# Editing an antibody Fv against a Lactiplantibacillus N-acetyltransferase

The starting design was an antibody Fv that met its target, a Lactiplantibacillus N-acetyltransferase, mostly through the light chain (LC), with help from the third loop of the heavy chain (HC). Every structure and binding outcome here was computed, and none was measured.

Target sequence: MVKSMEFTREAHRFYFNDETGKLAGEITFPAINDDQTWVIEHTFVRDDYGHQGIAGQLTRAVIEAARAEGKHIQPLCTYAKAYFDRHPEAADVLVTSSQSKE

Starting Fv: VH: EVQLQESGPGLVKPSETLSLTCTVSGDSITKYDQNWIRQPPGRALEWMGYISYRGSTEYSLSLRSRITISRDTSKNQYSLRLSSVTAADTAMYYCALYSRSTLAISYWGQGTTVTVSS VL: DIVLTQSPSSLSASVGDRVTITCRASESNGDSNSDRLHWFQQKPGKAPKLLIYLVLFLQSGVPSRFSGSGSGTDFTLTISSLQPEDFATYYCQQKHGYTWTFGQGTKLEIK

Co-folded model of the target and the binder:
């Protein structure tokens, strides 16, 4: 059973530290496209926290924040791309080609 | 609006050091990665290197042994030094800024031509 | 280093034509950031201008007739209806790790 993690939020970052205060995981999502789009550019979970579903929880935190704030997501890093491939229920936040929408 | 202007000698002798300065107005360079890009006459663009918003440098592998990029944030300027130049270094030289709002090189100077000749 | 190969190297077209230019990377990038792929327009005697960033996003002020697509190693710039001001050289550029590479350029000329 995967425990729900609590992440600290910065404007375009979620992270958590281990019990000694050292970084153990993070996800970064800078804004582009006049602040309408978050790019998931970096997903990191330290090896000793691996295989616990934490990278998925970080990605879901960004998805939920994007929904709450009316943002679209462009997955850039490999983990984020794979997450959206595995989770079609999150497709509502994905960016589509901006040229075809005019 | 962010504007960039290259300055420096247009003629440099072989084996000497090419030295250029980019002056930026309209915003602080510390918000950007500060790049140099060159274009030999009639040829493709070549990325040379940058100094990051935090002051660390990255250089293209082909130029790494000869290139130094530095900045003076109090003057909102950054500079290029390329040592031991040859005729192959004759090019138009551009300064350019990478922006986090596009994750791309978004602002360019007009360019300055440098000719390496005896 | 990544090599970006554009096709065609030059192209003649008429106003109103649909134009497609491709960019192929020599590898899909050993890190997670292959989609750090951008398109620039350069007119004679002028600096390059950012056209499309991150494969598909239009830079502010760029007309909607421009679009980008692709993933992995294969990327495309499309002009849906060519205008007189679109005759220029187009470059793709990719970030790989901490370094950047430009394609060799595609020159688009009036027929």
């Amino acid at each position: 059973m995967v425990k729900s993690m609590e992440f600290t939020r910065e404007a375009h970052r979620f992270y958590f530290n281990d019990e000694t205060g050292k970084l153990a995981g993070e996800i970064t999502f800078p804004a582009i496209n006049d602040d309408q789009t978050w790019v998931i550019e970096h997903t990191f979970v330290r090896d000793d926290y691996g295989h616990q579903g934490i990278a998925g929880q970080l990605t879901r935190a960004v998805i939920e924040a994007a929904r709450a704030e009316g943002k679209h997501i462009q997955p850039l890093c490999t983990y984020a791309k794979a997450y959206f491939d595995r989770h079609p229920e999150a497709a509502d936040v994905l960016v589509t080609s901006s040229q075809s929408k005019e | 609006e962010v504007q960039l202007q290259e300055s420096g000698p247009g003629l440099v002798k072989p084996s000497e050091t090419l030295s250029l300065t980019c002056t930026v107005s309209g915003d602080s360079i510390t918000k950007y990665d500060q790049n140099w890009i060159r274009q030999p006459p009639g040829r493709a663009l070549e990325w040379m290197g940058y100094i990051s918003y935090r002051g660390s440098t990255e250089y293209s592998l082909s130029l790494r042994s000869r290139i130094t990029i530095s900045r003076d944030t109090s003057k909102n300027q950054y500079s290029l030094r390329l040592s031991s130049v040859t005729a192959a270094d004759t090019a138009m030289y551009y300064c350019a800024l990478y922006s986090r709002s596009t994750l791309a090189i978004s602002y360019w100077g007009q360019g300055t031509t440098v000719t390496v000749s005896s | 280093d990544i090599v970006l190969t554009q096709s065609p190297s030059s192209l003649s077209a008429s106003v109103g034509d649909r134009v497609t230019i491709t960019c192929r990377a020599s590898e899909s990038n050993g890190d997670s950031n292959s989609d750090r792929l951008h398109w620039f327009q350069q007119k004679p005697g002028k600096a390059p201008k950012l056209l499309i960033y991150l494969v598909l996003f239009l830079q502010s002020g760029v007309p909607s007739r421009f679009s980008g697509s692709g993933s992995g190693t294969d990327f495309t710039l499309t002009i849906s209806s060519l205008q007189p001001e679109d005759f220029a050289t187009y470059y793709c550029q990719q970030k790989h790790g901490y370094t950047w590479t430009f394609g060799q350029g595609t020159k688009l000329e009036i027929k």

Residues are numbered sequentially along each chain, and those labelled HC or LC are the antibody's. HC Leu103 rested on target Pro30 and Val39, while LC Tyr53 and LC Phe57 gathered around target Ile32 and Asn33. HC Arg100 and LC Arg36 formed salt bridges with target Glu41, and LC Asp35 with target Lys81. This design was the first reference, the running best against which mutants were compared.

## 1. LC Leu58→Asn

This CDR-L2 leucine had no steady target contact. With asparagine, predicted binding improved, and the mutant became the reference.

LC Asn58 made a backbone-to-backbone hydrogen bond with target Ser100 and lay against Lys101. LC Leu56 also bonded to the Ser100 backbone, while LC Ser64 released target Glu102. The polar side chain probably helped the loop settle against the target's C-terminal stretch.

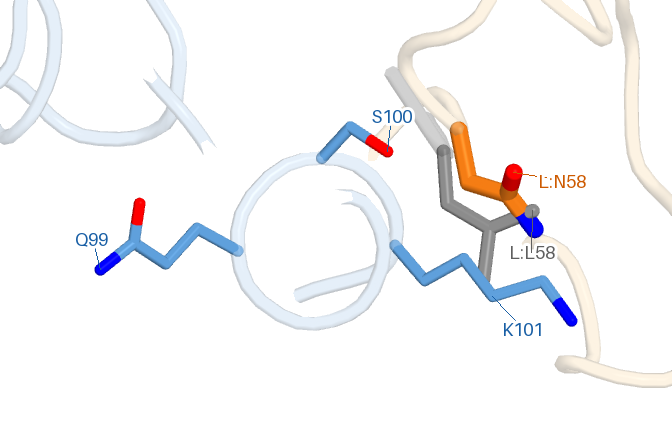
LC Leu58→Asn beside target Gln99, Ser100 and Lys101, with the old side chain gray, the new one orange and target residues blue. Throughout, dashed lines are the polar contacts of just the one model drawn; the discussion ignores those that don't recur across predictions.

## 2. LC Tyr53→Leu and LC Asn58→Tyr

The framework tyrosine had touched target Ile32 and hydrogen-bonded to the Asn33 backbone, while the asparagine held Ser100 and Lys101. Predicted engagement of the target waned sharply.

No reliable binding arrangement emerged. Leucine cannot reproduce the tyrosine's hydrogen bond, but either edit could have been responsible.

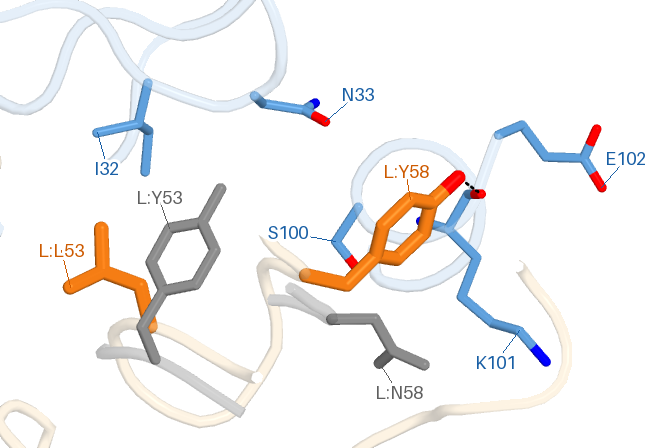
LC Tyr53→Leu and LC Asn58→Tyr with target Ile32, Asn33, Ser100, Lys101 and Glu102.

## 3. LC Asp35→Thr

This CDR-L1 aspartate had paired with Lys81 on a target helix. The edit was predicted to lower affinity greatly.

The Fv could no longer be placed with confidence. Threonine is uncharged, so the missing salt bridge was the likely cause.

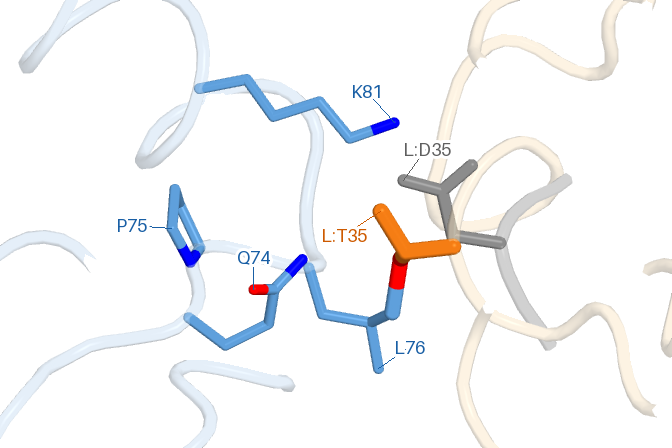
LC Asp35→Thr near target Leu76 and Lys81.

## 4. LC Asn58→Trp

The asparagine had supplied a backbone bond to target Ser100 and contact with Lys101. The mutant's modelled interaction lost strength against the reference.

Tryptophan lay along target Ser98, Gln99 and Ser100, but neither it nor LC Leu56 kept a backbone bond to Ser100. The ring's packing apparently did not repay that loss.

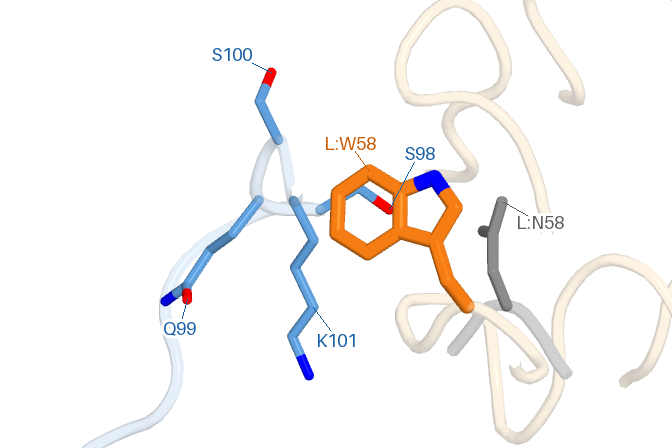
LC Asn58→Trp beside target Ser98 through Lys101.

## 5. LC Asp35→Arg

This edit reversed the charge that had paired with target Lys81. Predicted binding suffered badly.

There was no dependable pose. Arginine might repel the lysine, but neutral threonine had also fared poorly, so losing the acid may have been enough.

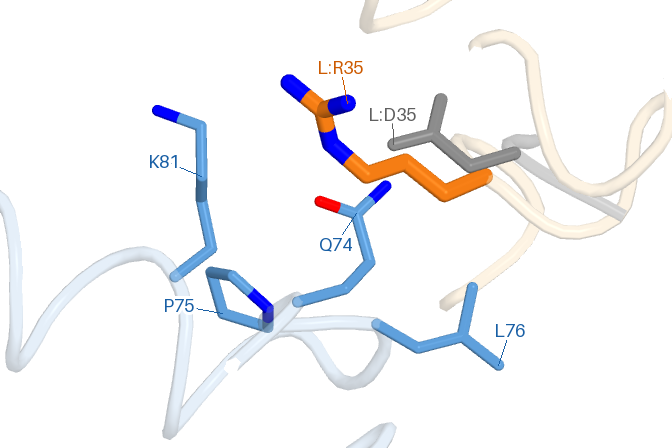
LC Asp35→Arg near target Leu76 and Lys81.

## 6. LC Arg36→Ser and LC Leu56→Ile

The arginine had bridged to target Glu41 and touched Leu76, and the leucine had bonded to the Ser100 backbone. Predicted engagement persisted about unchanged, and neither edit was kept.

Serine only grazed target Leu76. Isoleucine retained the bond and added packing on Ser100, while HC Leu103 reached target Ile32. The arginine's bridge looked dispensable, although gains may have masked its loss.

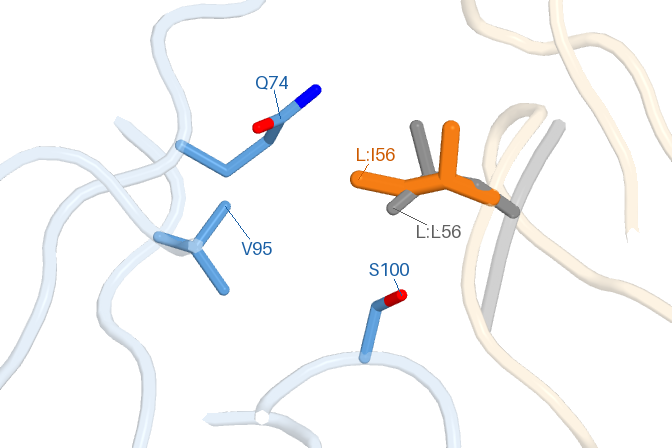
LC Leu56→Ile with target Gln74, Val95 and Ser100.

## 7. HC Thr102→Trp

This CDR-H3 threonine had only brushed target Ile32. Tryptophan was computed to be strongly affinity-lowering.

No credible complex formed. So faint an original contact explained little, though the ring may have crowded the interface or distorted the loop.

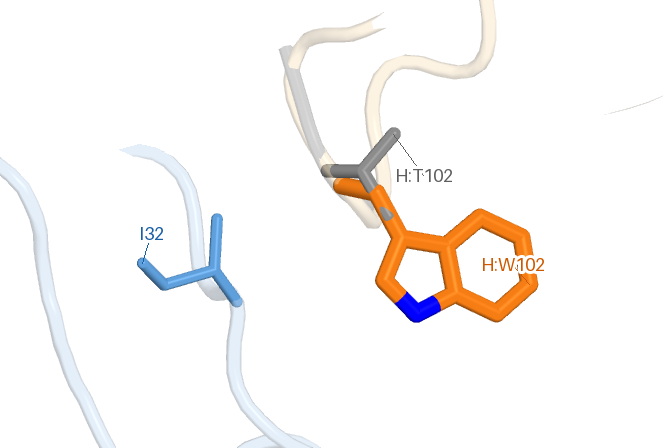
HC Thr102→Trp near target Ile32, with the mutant laid onto the earlier design's pose.

## 8. HC Leu103→Trp

The leucine had covered target Pro30 and Val39. The modelled interaction lost a great deal of strength against the reference.

Tryptophan additionally reached target Ile32, Glu41 and Leu76 and hydrogen-bonded to Glu41, but the Fv shifted. Despite new LC contacts with target Lys81 and Leu76, LC Tyr53 lost its hydrogen bond, LC Arg36 its salt bridge and LC Ser32 its contact with target Cys77. The indole seemed too large for the original seating.

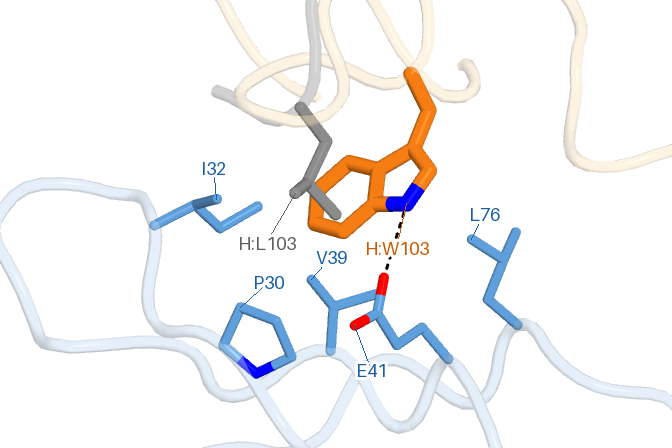
HC Leu103→Trp among target Pro30, Ile32, Val39, Glu41 and Leu76.

## 9. LC Tyr53→Phe and LC Phe57→Gly

The tyrosine had held target Ile32 and Asn33, and the CDR-L2 phenylalanine had spanned those plus Thr37, Gln74, Val95 and Ser100. With both edited, predicted binding suffered severely.

The pose became uncertain. A hydrogen-bonding hydroxyl and a broadly packed ring vanished together, so their contributions could not be separated.

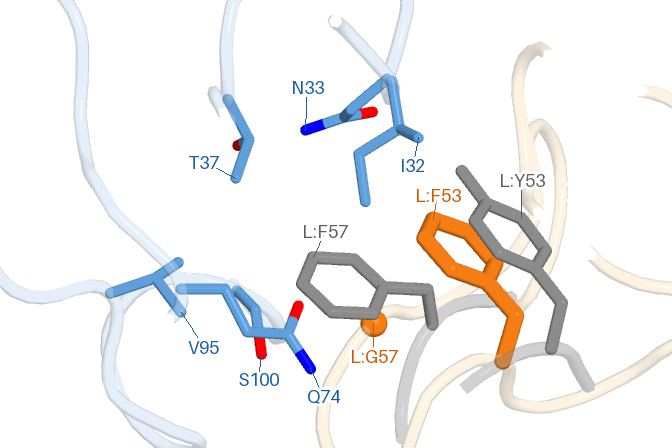
LC Tyr53→Phe and LC Phe57→Gly with target Ile32, Asn33, Thr37, Gln74, Val95 and Ser100.

## 10. LC Asp31→Pro

This CDR-L1 aspartate had skimmed target Thr78. Modelled engagement stayed about level, and the reference stood.

Proline leaned on target Lys81. Unlike LC Asp35, this acid had formed no salt bridge, which may explain the tolerance.

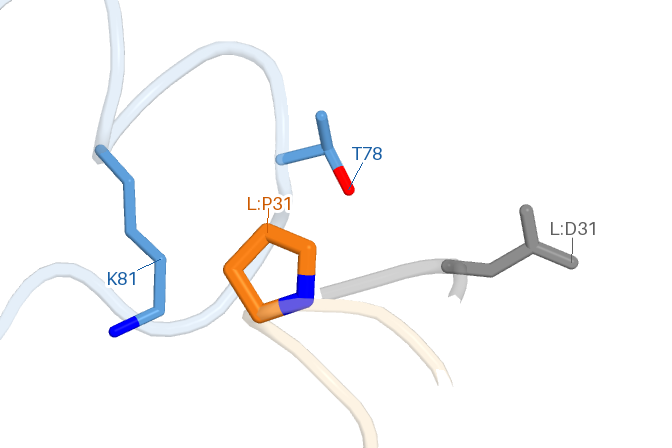
LC Asp31→Pro near target Thr78 and Lys81, with the old binder laid onto the new pose.

## 11. HC Leu103→Phe

Again the edit replaced the leucine on target Pro30 and Val39. It was predicted to enhance affinity, and the mutant became the reference.

Phenylalanine covered the same wider patch as tryptophan, adding Ile32, Glu41 and Leu76, yet only the LC Arg36 salt bridge was lost. The smaller ring probably filled this largely hydrophobic surface without displacing the Fv.

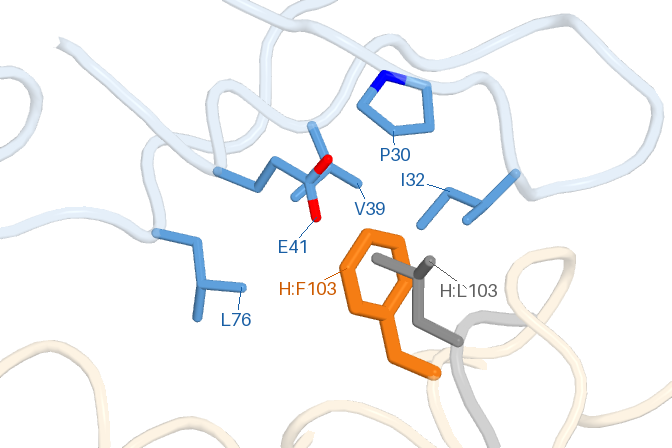
HC Leu103→Phe among target Pro30, Ile32, Val39, Glu41 and Leu76.

## 12. HC Phe103→Thr

The phenylalanine had stretched across the patch from target Pro30 to Leu76. The computed interaction fell far below the reference in strength.

No convincing pose remained. Threonine was presumably too short and polar to cover that surface.

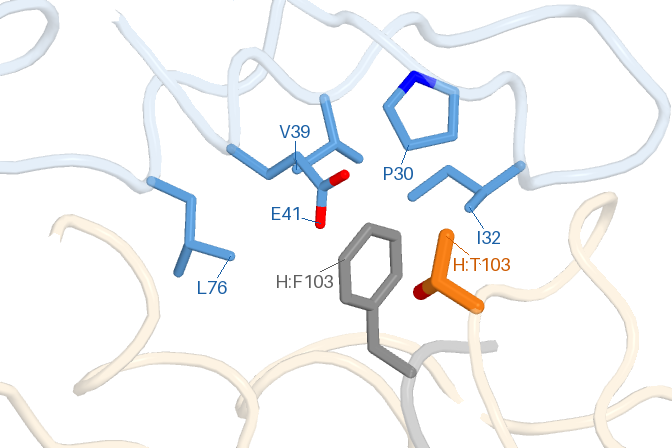
HC Phe103→Thr with target Pro30, Ile32, Val39, Glu41 and Leu76.

## 13. LC Asn29→Ser and LC Leu56→Met

The CDR-L1 asparagine had no lasting contact, while the leucine had bonded to the target Ser100 backbone. Predicted binding improved, and both edits entered the reference.

LC Ser29 stayed clear of the target. Methionine kept the bond and packed against Ser100, and LC Ser67 reached target Lys101. Methionine's flexibility may have helped, but neither edit was tested alone, and isoleucine had made similar contacts without a net gain.

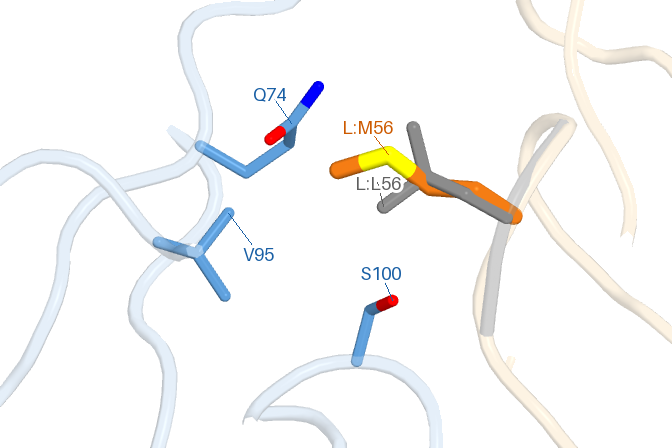
LC Leu56→Met with target Gln74, Val95 and Ser100.

## 14. HC Phe103→Ser

This edit removed the ring lying over target Pro30, Ile32, Val39, Glu41 and Leu76. Expected engagement waned steeply.

Serine scarcely reached Ile32, and LC Ser67 left target Lys101. As with threonine, lost hydrophobic coverage was the likely reason.

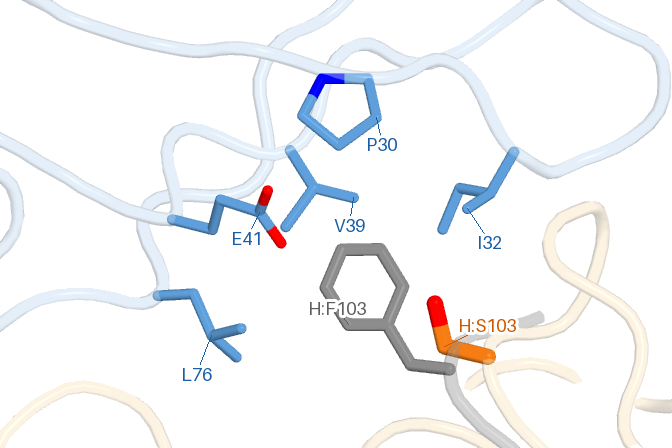
HC Phe103→Ser with target Pro30, Ile32, Val39, Glu41 and Leu76.

## 15. LC Phe57→Trp

The phenylalanine had sat among target Ile32, Asn33, Thr37, Gln74, Val95 and Ser100. The mutant was predicted to have lower affinity and was not kept.

Tryptophan retained those contacts, added Gln99 and hydrogen-bonded to Gln74. However, LC Asn58 and LC Ser64 both lost hold of target Lys101, suggesting that the extra bulk disturbed its neighbours.

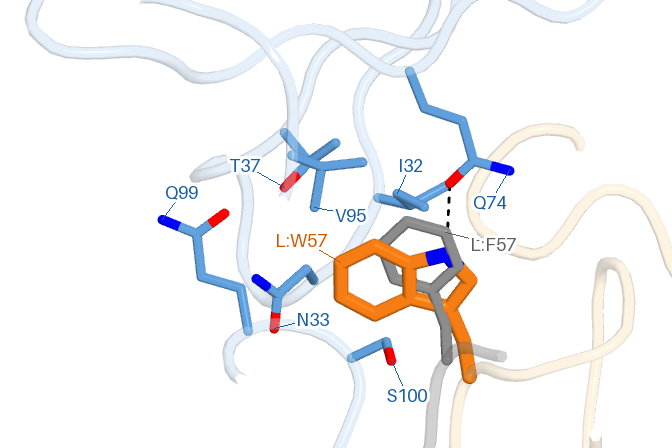
LC Phe57→Trp among target Ile32, Asn33, Thr37, Gln74, Val95, Gln99 and Ser100.

## What this target wants

The best design was mutant 13, carrying HC Leu103→Phe and LC Asn29→Ser, Leu56→Met and Leu58→Asn. Its interface was confidently modelled, and its predicted binding far exceeded that of the start.

Final Fv: VH: EVQLQESGPGLVKPSETLSLTCTVSGDSITKYDQNWIRQPPGRALEWMGYISYRGSTEYSLSLRSRITISRDTSKNQYSLRLSSVTAADTAMYYCALYSRSTFAISYWGQGTTVTVSS VL: DIVLTQSPSSLSASVGDRVTITCRASESSGDSNSDRLHWFQQKPGKAPKLLIYLVMFNQSGVPSRFSGSGSGTDFTLTISSLQPEDFATYYCQQKHGYTWTFGQGTKLEIK

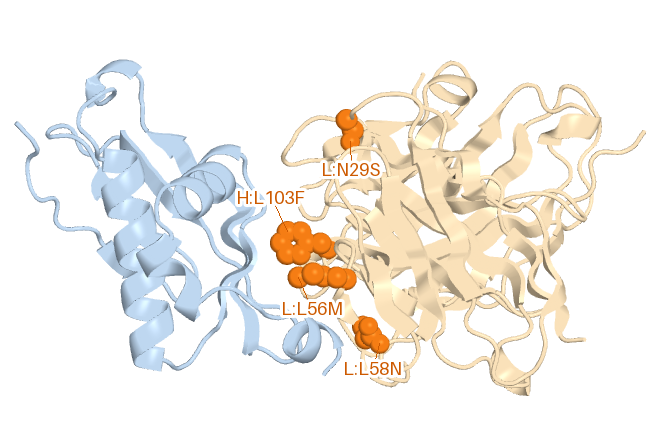
The final complex, with the target pale blue, the binder pale orange and side chains differing from the start as orange spheres.

The predictions favored phenylalanine at HC 103, over the target's Pro30, Ile32, Val39 and Leu76 patch, and an acid at LC 35 facing target Lys81. They supported keeping LC Tyr53 and LC Phe57 around target Ile32 and Asn33, though the tyrosine was never edited alone. At target Ser100 and Lys101, they favored backbone hydrogen bonding, with asparagine at LC 58 and, less certainly, methionine at LC 56. LC Asp31 and the LC Arg36 salt bridge appeared negotiable.

The predictions disfavored small polar residues at HC 103, removing the charge at LC 35, and tryptophan at HC 102, HC 103, LC 57 or LC 58. Extra contacts did not pay when they cost the hydrogen bonds already in place.